Student: What is the target?

Tutor: A bacterial carrier domain-containing protein, possibly just one domain of it. The site combines a largely hydrophobic helix with a neighboring loop rich in aspartate and methionine.

Student: Here is the target sequence: MIKDIVFEAVKSVNKELKNKDLEVVSEETILFERLDSMAILDLILEIEGSIQVEYGRYIQVADDTMMDAIKTPFKTVGTLVEFIEGKV

And here is the starting antibody Fv: VH: DVQLQESGPGLVKPSQSLSLTCTVTGYSSAGFVWWNWIRQFPGNELEWMGYIPGNEFTKYNPSLKSRISITRDTSKNQFFLQLNPVTTEDTATYYCARKELFQPIFDYWGQGTLVTVSA VL: DIKMTQSPSLMSASPGEKVTMTCSASSSVRGVYWYQQKPRSSPKPWIYLTSKLASGVPARFSGSGSGTSYSLTISSMEAEDAATYYCQQNSNDLYTFGAGTKLEIK

Tutor: Numbering runs sequentially along each chain. All structures and binding effects here come from a model, with nothing measured. Each trial builds on the incumbent, the best design so far, and is compared with it.

Student: Does heavy G31Y+L101G enhance affinity over the starting design?

Tutor: No, predicted affinity is greatly diminished. Heavy Gly31 grazes target Met67 and heavy Leu101 rests on target Leu41, but the variant has no reliable pose. Added bulk or lost hydrophobic contact could be responsible.

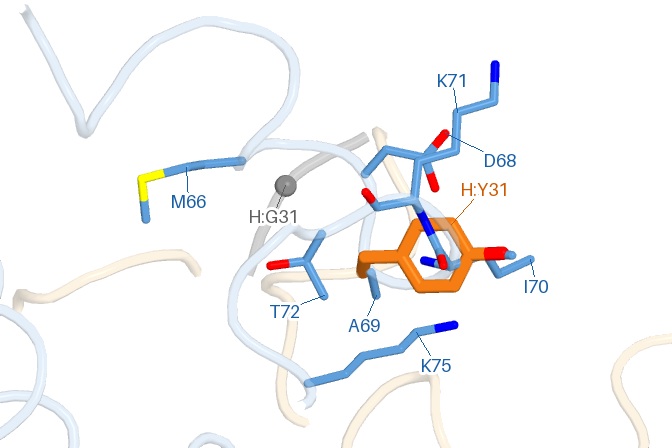
Heavy G31Y overlaid on the earlier pose near target Met66 and Asp68, with the old side chain gray, the new orange and target residues blue. Here and below, any dashes link polar atoms that lie close in one sampled model; the text goes by what most predictions agree on, which may be fewer bonds.

Student: With heavy P104Y plus light Y33L+N90D, would binding suffer?

Tutor: Yes, badly, the model predicts. Heavy Pro104 has no steady contact, and both light residues only brush target Met38. The variant cannot be placed confidently, and such faint contacts don't explain why.

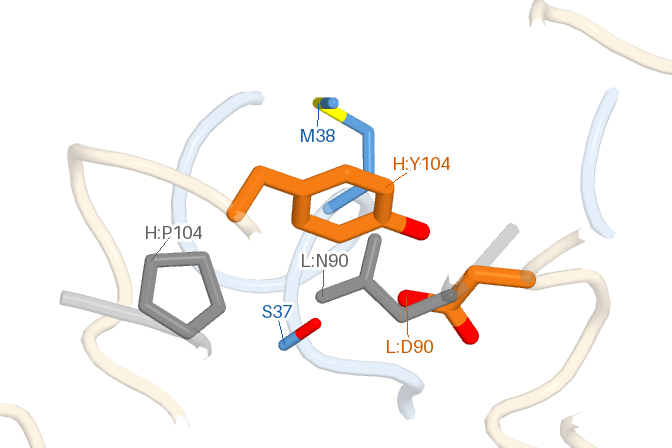
Heavy P104Y and light N90D with target Ser37 and Met38.

Student: Explain what heavy F57K does.

Tutor: It impairs predicted binding. Heavy Phe57 lies against target Glu33. Lysine might seem a natural partner for glutamate, but no dependable pose emerges, suggesting that charge cannot replace the ring here.

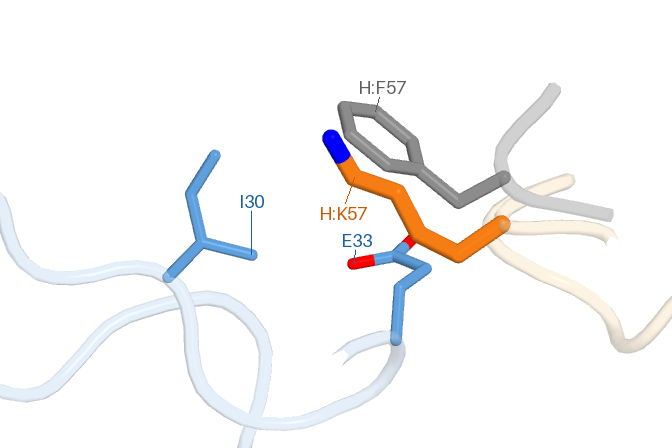
Heavy F57K overlaid on the earlier pose near target Ile30 and Glu33.

Student: Does heavy F32M+W34V plus light R30I improve affinity?

Tutor: No, computed affinity falls steeply. Originally, heavy Phe32 meets target Met66 and Phe74, heavy Trp34 covers target Ser37, and light Arg30 forms a salt bridge with target Asp42. With rings and charge removed together, the pose becomes uncertain.

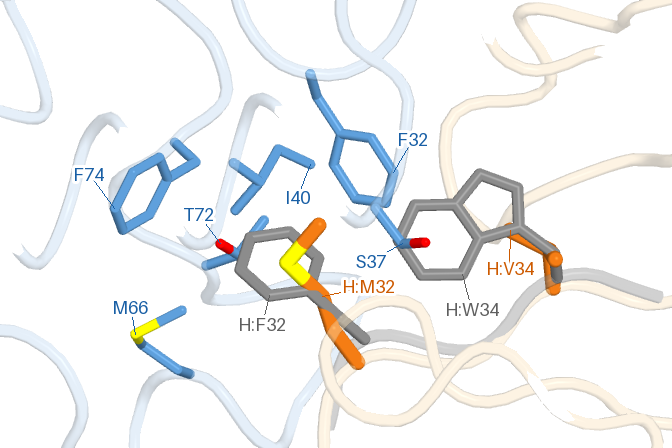
Heavy F32M+W34V overlaid on the earlier pose near target Ser37, Met66 and Phe74.

Student: Would heavy G31S+F32L plus light R30D hurt binding?

Tutor: Yes, a large loss is predicted, with no trustworthy pose. Light Asp30 could repel target Asp42, though the heavy mutations near target Met66 and Met67 may contribute.

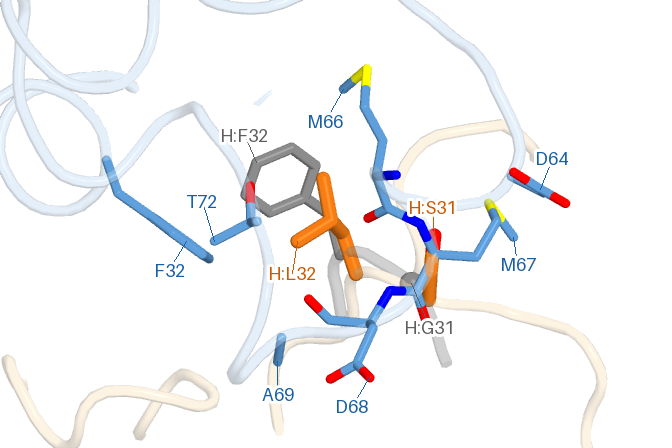
Heavy G31S+F32L overlaid on the earlier pose near target Met66 and Met67.

Student: What does heavy F57Y do?

Tutor: It leaves predicted binding about unchanged. Tyrosine keeps the contact with target Glu33 and, along with heavy Asn55, now touches target Phe32. Retaining the ring seems sufficient in this pose, but the incumbent stays.

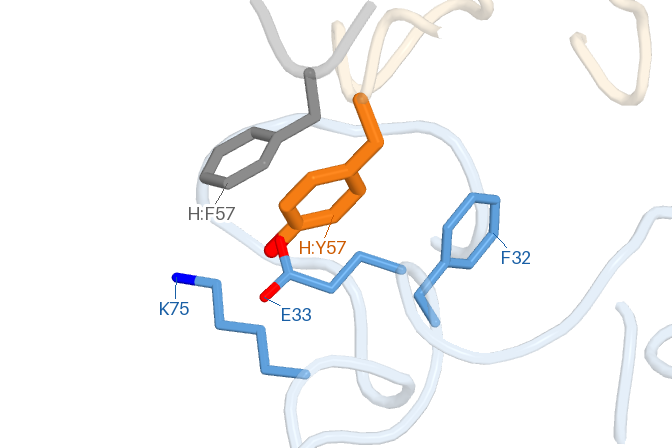
Heavy F57Y near target Phe32 and Glu33, with the old binder overlaid on the new pose.

Student: Does heavy W34L enhance affinity?

Tutor: No, modelled affinity drops sharply and the pose becomes unreliable. This lone mutation implicates heavy Trp34 directly. Its broad ring may be needed to cover target Ser37 or to support the antibody's loops.

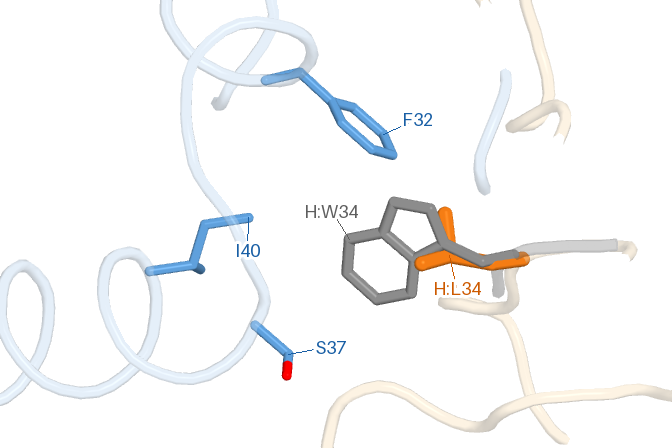
Heavy W34L overlaid on the earlier pose near target Ser37 and Ile40.

Student: Would binding suffer with heavy F32Y plus light N92D?

Tutor: Yes, severely, by prediction, and no convincing pose remains. The new hydroxyl may sit poorly by hydrophobic target Met66 and Phe74, or light Asp92 may repel target Asp36, which the asparagine only skims.

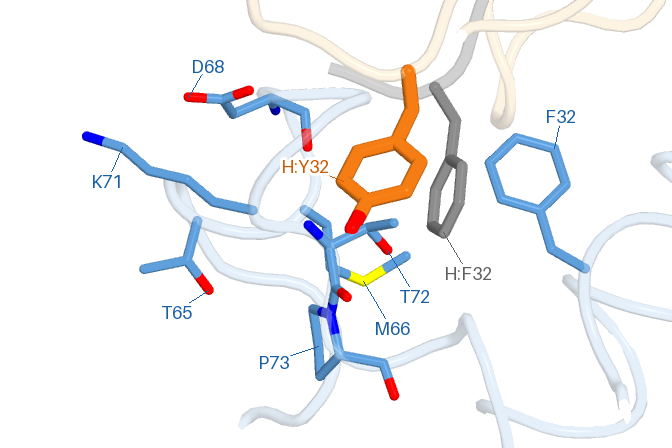
Heavy F32Y overlaid on the earlier pose near target Phe32 and Met66.

Student: Explain the effect of heavy F57Y plus light R30L+Y95F.

Tutor: It greatly impairs predicted binding, leaving the pose unresolved. Heavy F57Y is neutral alone, so suspicion falls on the light mutations. Light Tyr95 has no steady contact, making the loss of light Arg30's salt bridge the likelier cause.

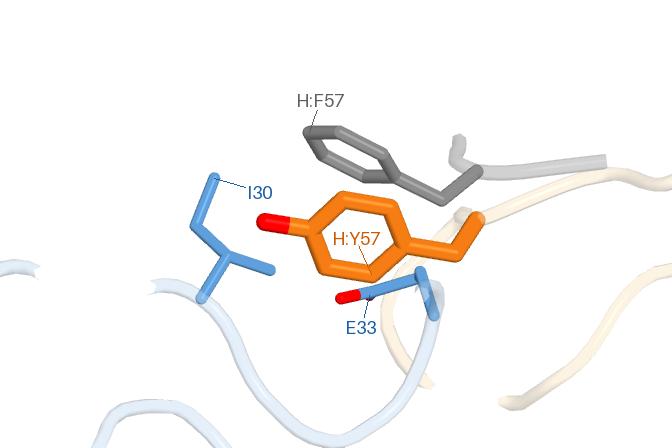
Heavy F57Y overlaid on the earlier pose near target Ile30 and Glu33.

Student: Is affinity enhanced by heavy S29Q+N55H+L101F?

Tutor: No, it is predicted to be far lower, without a credible pose. Heavy Ser29 and Asn55 have little or no target contact. Phenylalanine may crowd target Leu41 where leucine fits, but this trial doesn't isolate that.

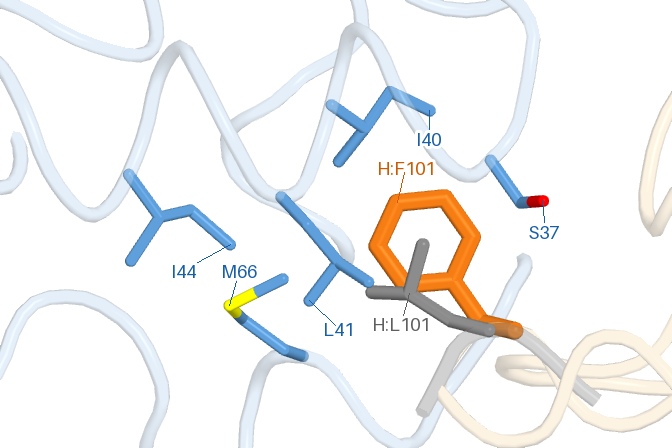
Heavy L101F overlaid on the earlier pose near target Ile40, Leu41 and Ile44.

Student: If heavy P104L were made, would binding suffer?

Tutor: No, predicted binding actually improves. Where proline makes no steady contact, leucine reaches target Ser37, Met38 and Leu41, probably burying hydrophobic helix surface. This becomes the incumbent.

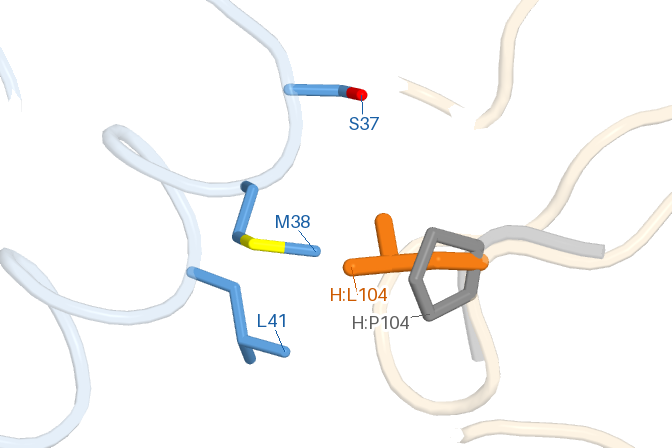
Heavy P104L near target Ser37, Met38 and Leu41, with the old binder overlaid on the new pose.

Student: What does heavy F32W plus light R30N do?

Tutor: It weakens computed binding greatly, and the pose is again uncertain. In the incumbent, heavy Phe32 sits against target Ile40 and Met66, while light Arg30 touches target Met38 and pairs with Asp42. Either crowding or the missing charge could matter.

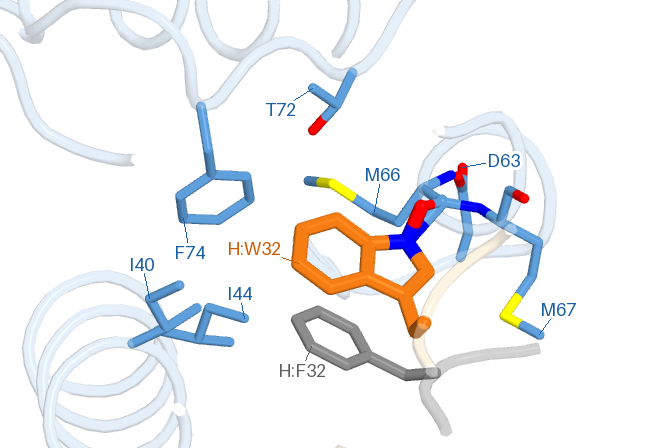
Heavy F32W with target Ile40, Met66 and Phe74.

Student: Does heavy F57S+K99G+L101I raise affinity?

Tutor: No, predicted affinity is much diminished, with no reliable placement. In the incumbent, heavy Phe57 contacts target Phe32 and Ala69, heavy Lys99 hydrogen-bonds to target Ser37, and heavy Leu101 meets target Ile40 and Leu41. The trial cannot separate these changes.

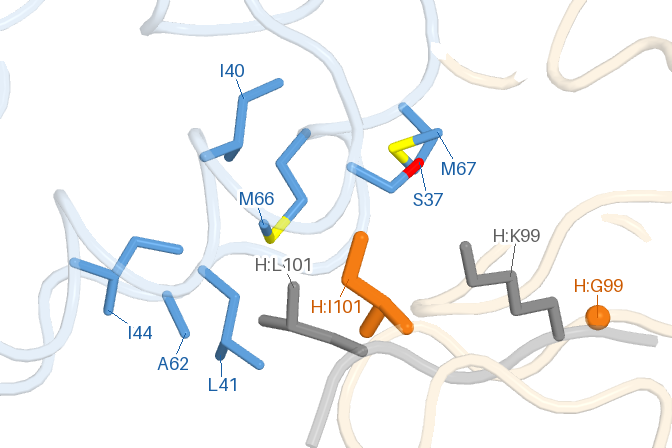
Heavy K99G+L101I with target Ser37, Ile40 and Leu41.

Student: Would heavy N55A+F102Y cost any binding?

Tutor: No, the model expects an improvement, and both mutations are kept. The pose shifts, and heavy Phe57 leaves target Ala69. Heavy Phe102 touches only target Leu41, whereas tyrosine adds Ile44, Leu45, Glu48, Gln60 and Ala62, hydrogen-bonding to Glu48 and the Ala62 backbone. Heavy Ala55 merely grazes target Ile70, so tyrosine is the likelier contributor, though untested alone.

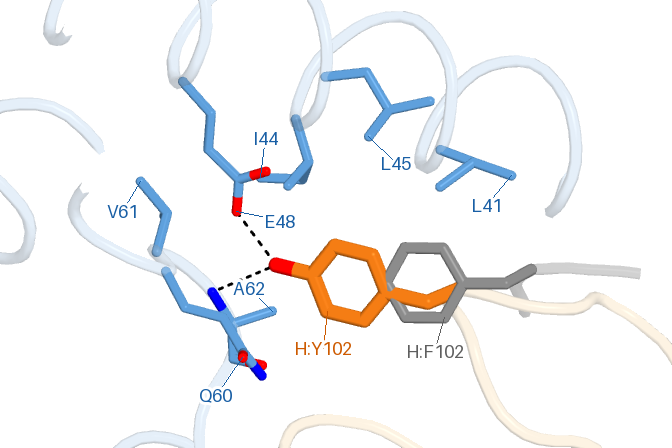
Heavy F102Y with target Leu41, Ile44, Leu45, Glu48 and Ala62.

Student: Explain what heavy A55G+F57S+L101I does.

Tutor: It enhances predicted binding and becomes the incumbent. The pose shifts again. Heavy position 57 trades packing against target Phe32 and Glu33 for serine's hydrogen bonds to Asp68. Heavy position 101 moves from target Ile40 and Leu41 to Met66, while heavy Gly55 makes only glancing contacts. Heavy Gly31 gains a backbone hydrogen bond with target Asp64, and heavy Phe32 settles on target Gln60 and Ala62.

Heavy F57S and L101I also appear in the previous losing trial, so context evidently matters: here heavy Lys99 is retained, and positions 55 and 102 differ.

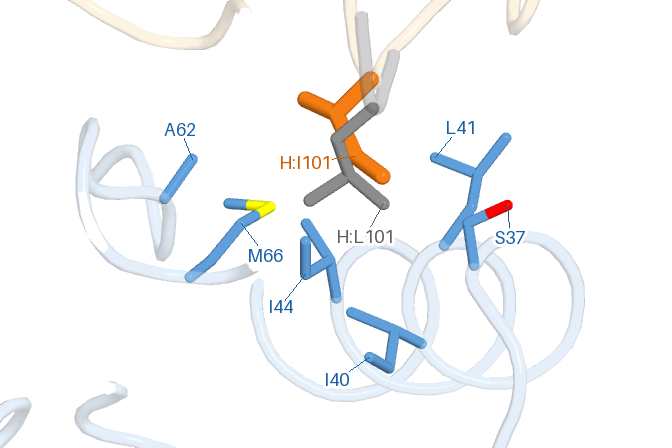
Heavy L101I with target Ile40, Leu41 and Met66.

Student: Does heavy F32W+G54A enhance affinity?

Tutor: No, predicted affinity is comparable, so the incumbent stays. Tryptophan keeps contact with target Gln60 and Ala62 but loses Asp63. Alanine preserves glycine's backbone hydrogen bond with target Asp64 and adds packing there.

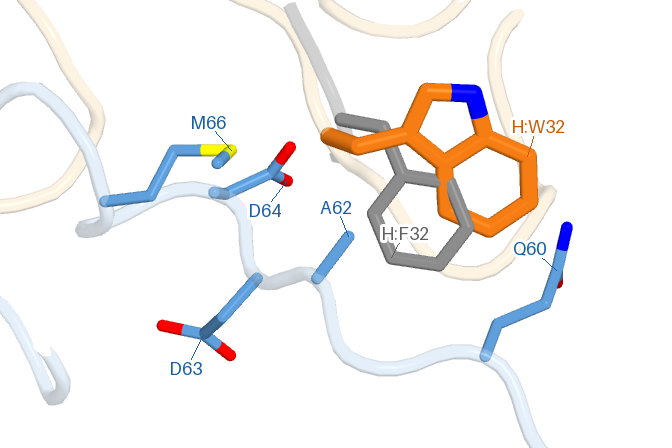
Heavy F32W with target Gln60, Ala62 and Asp63.

Student: Would binding suffer with heavy F32K?

Tutor: No, it holds steady in the model, without displacing the incumbent. Lysine also lies along target Gln60 and Ala62, losing Asp63 but hydrogen-bonding to Gln60. In this pose, the position apparently needs no ring.

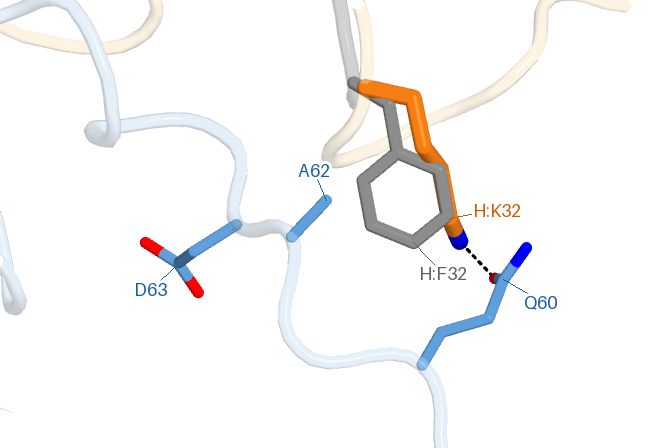
Heavy F32K with target Gln60, Ala62 and Asp63.

Student: What does heavy P53F+Q103T do?

Tutor: It impairs predicted binding. Heavy Pro53 rests on target Met67 and Asp68, but phenylalanine meets target Phe32 and Ala69 instead. The pose shifts, heavy Gly31 loses its bond with target Asp64, and heavy Phe32 returns toward target Met66 and Phe74. Heavy position 103 has no steady contact either way, so the bulky ring is the likelier cause.

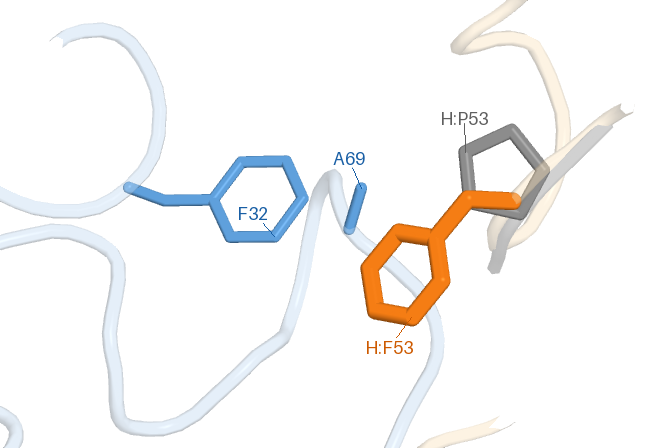
Heavy P53F near target Phe32 and Ala69, with the old binder overlaid on the new pose.

Student: Which design is best overall?

Tutor: The one carrying heavy N55G+F57S+L101I+F102Y+P104L, predicted to bind far better than the start, with a confidently modelled interface.

Its sequence is: VH: DVQLQESGPGLVKPSQSLSLTCTVTGYSSAGFVWWNWIRQFPGNELEWMGYIPGGESTKYNPSLKSRISITRDTSKNQFFLQLNPVTTEDTATYYCARKEIYQLIFDYWGQGTLVTVSA VL: DIKMTQSPSLMSASPGEKVTMTCSASSSVRGVYWYQQKPRSSPKPWIYLTSKLASGVPARFSGSGSGTSYSLTISSMEAEDAATYYCQQNSNDLYTFGAGTKLEIK

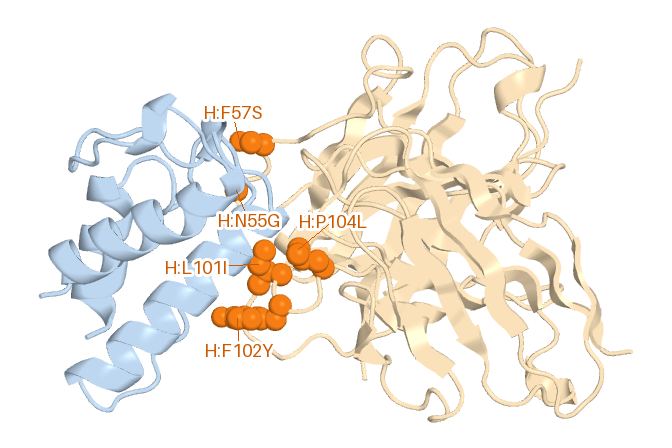
The whole final complex, with the target pale blue, the binder pale orange and side chains differing from the start as orange spheres.

Student: What does this target want from a binder?

Tutor: Along the helix, the predictions favor leucine at heavy 104 against target Met38 and Leu41, and tyrosine at heavy 102, covering target Ile44 and Leu45 while bonding to Glu48. They favor keeping heavy Trp34 over target Ser37 and Met67, and light Arg30 paired with target Glu16 and Asp42. Light Asp93 adds hydrogen bonds to target Ser37.

Along the loop, they favor small residues: heavy Gly31 and Gly54 bonding to target Asp64's backbone, heavy Pro53 against target Met67, and heavy Ser57 bonding to target Asp68. Heavy Ile101 supplies hydrophobic contact with target Met66, while heavy 32 tolerates variety in the final pose.

They argue against shrinking heavy Trp34. Less certainly, since these mutations come only in combinations, they discourage replacing light Arg30 or heavy Lys99, or adding bulk at heavy 31 or 53.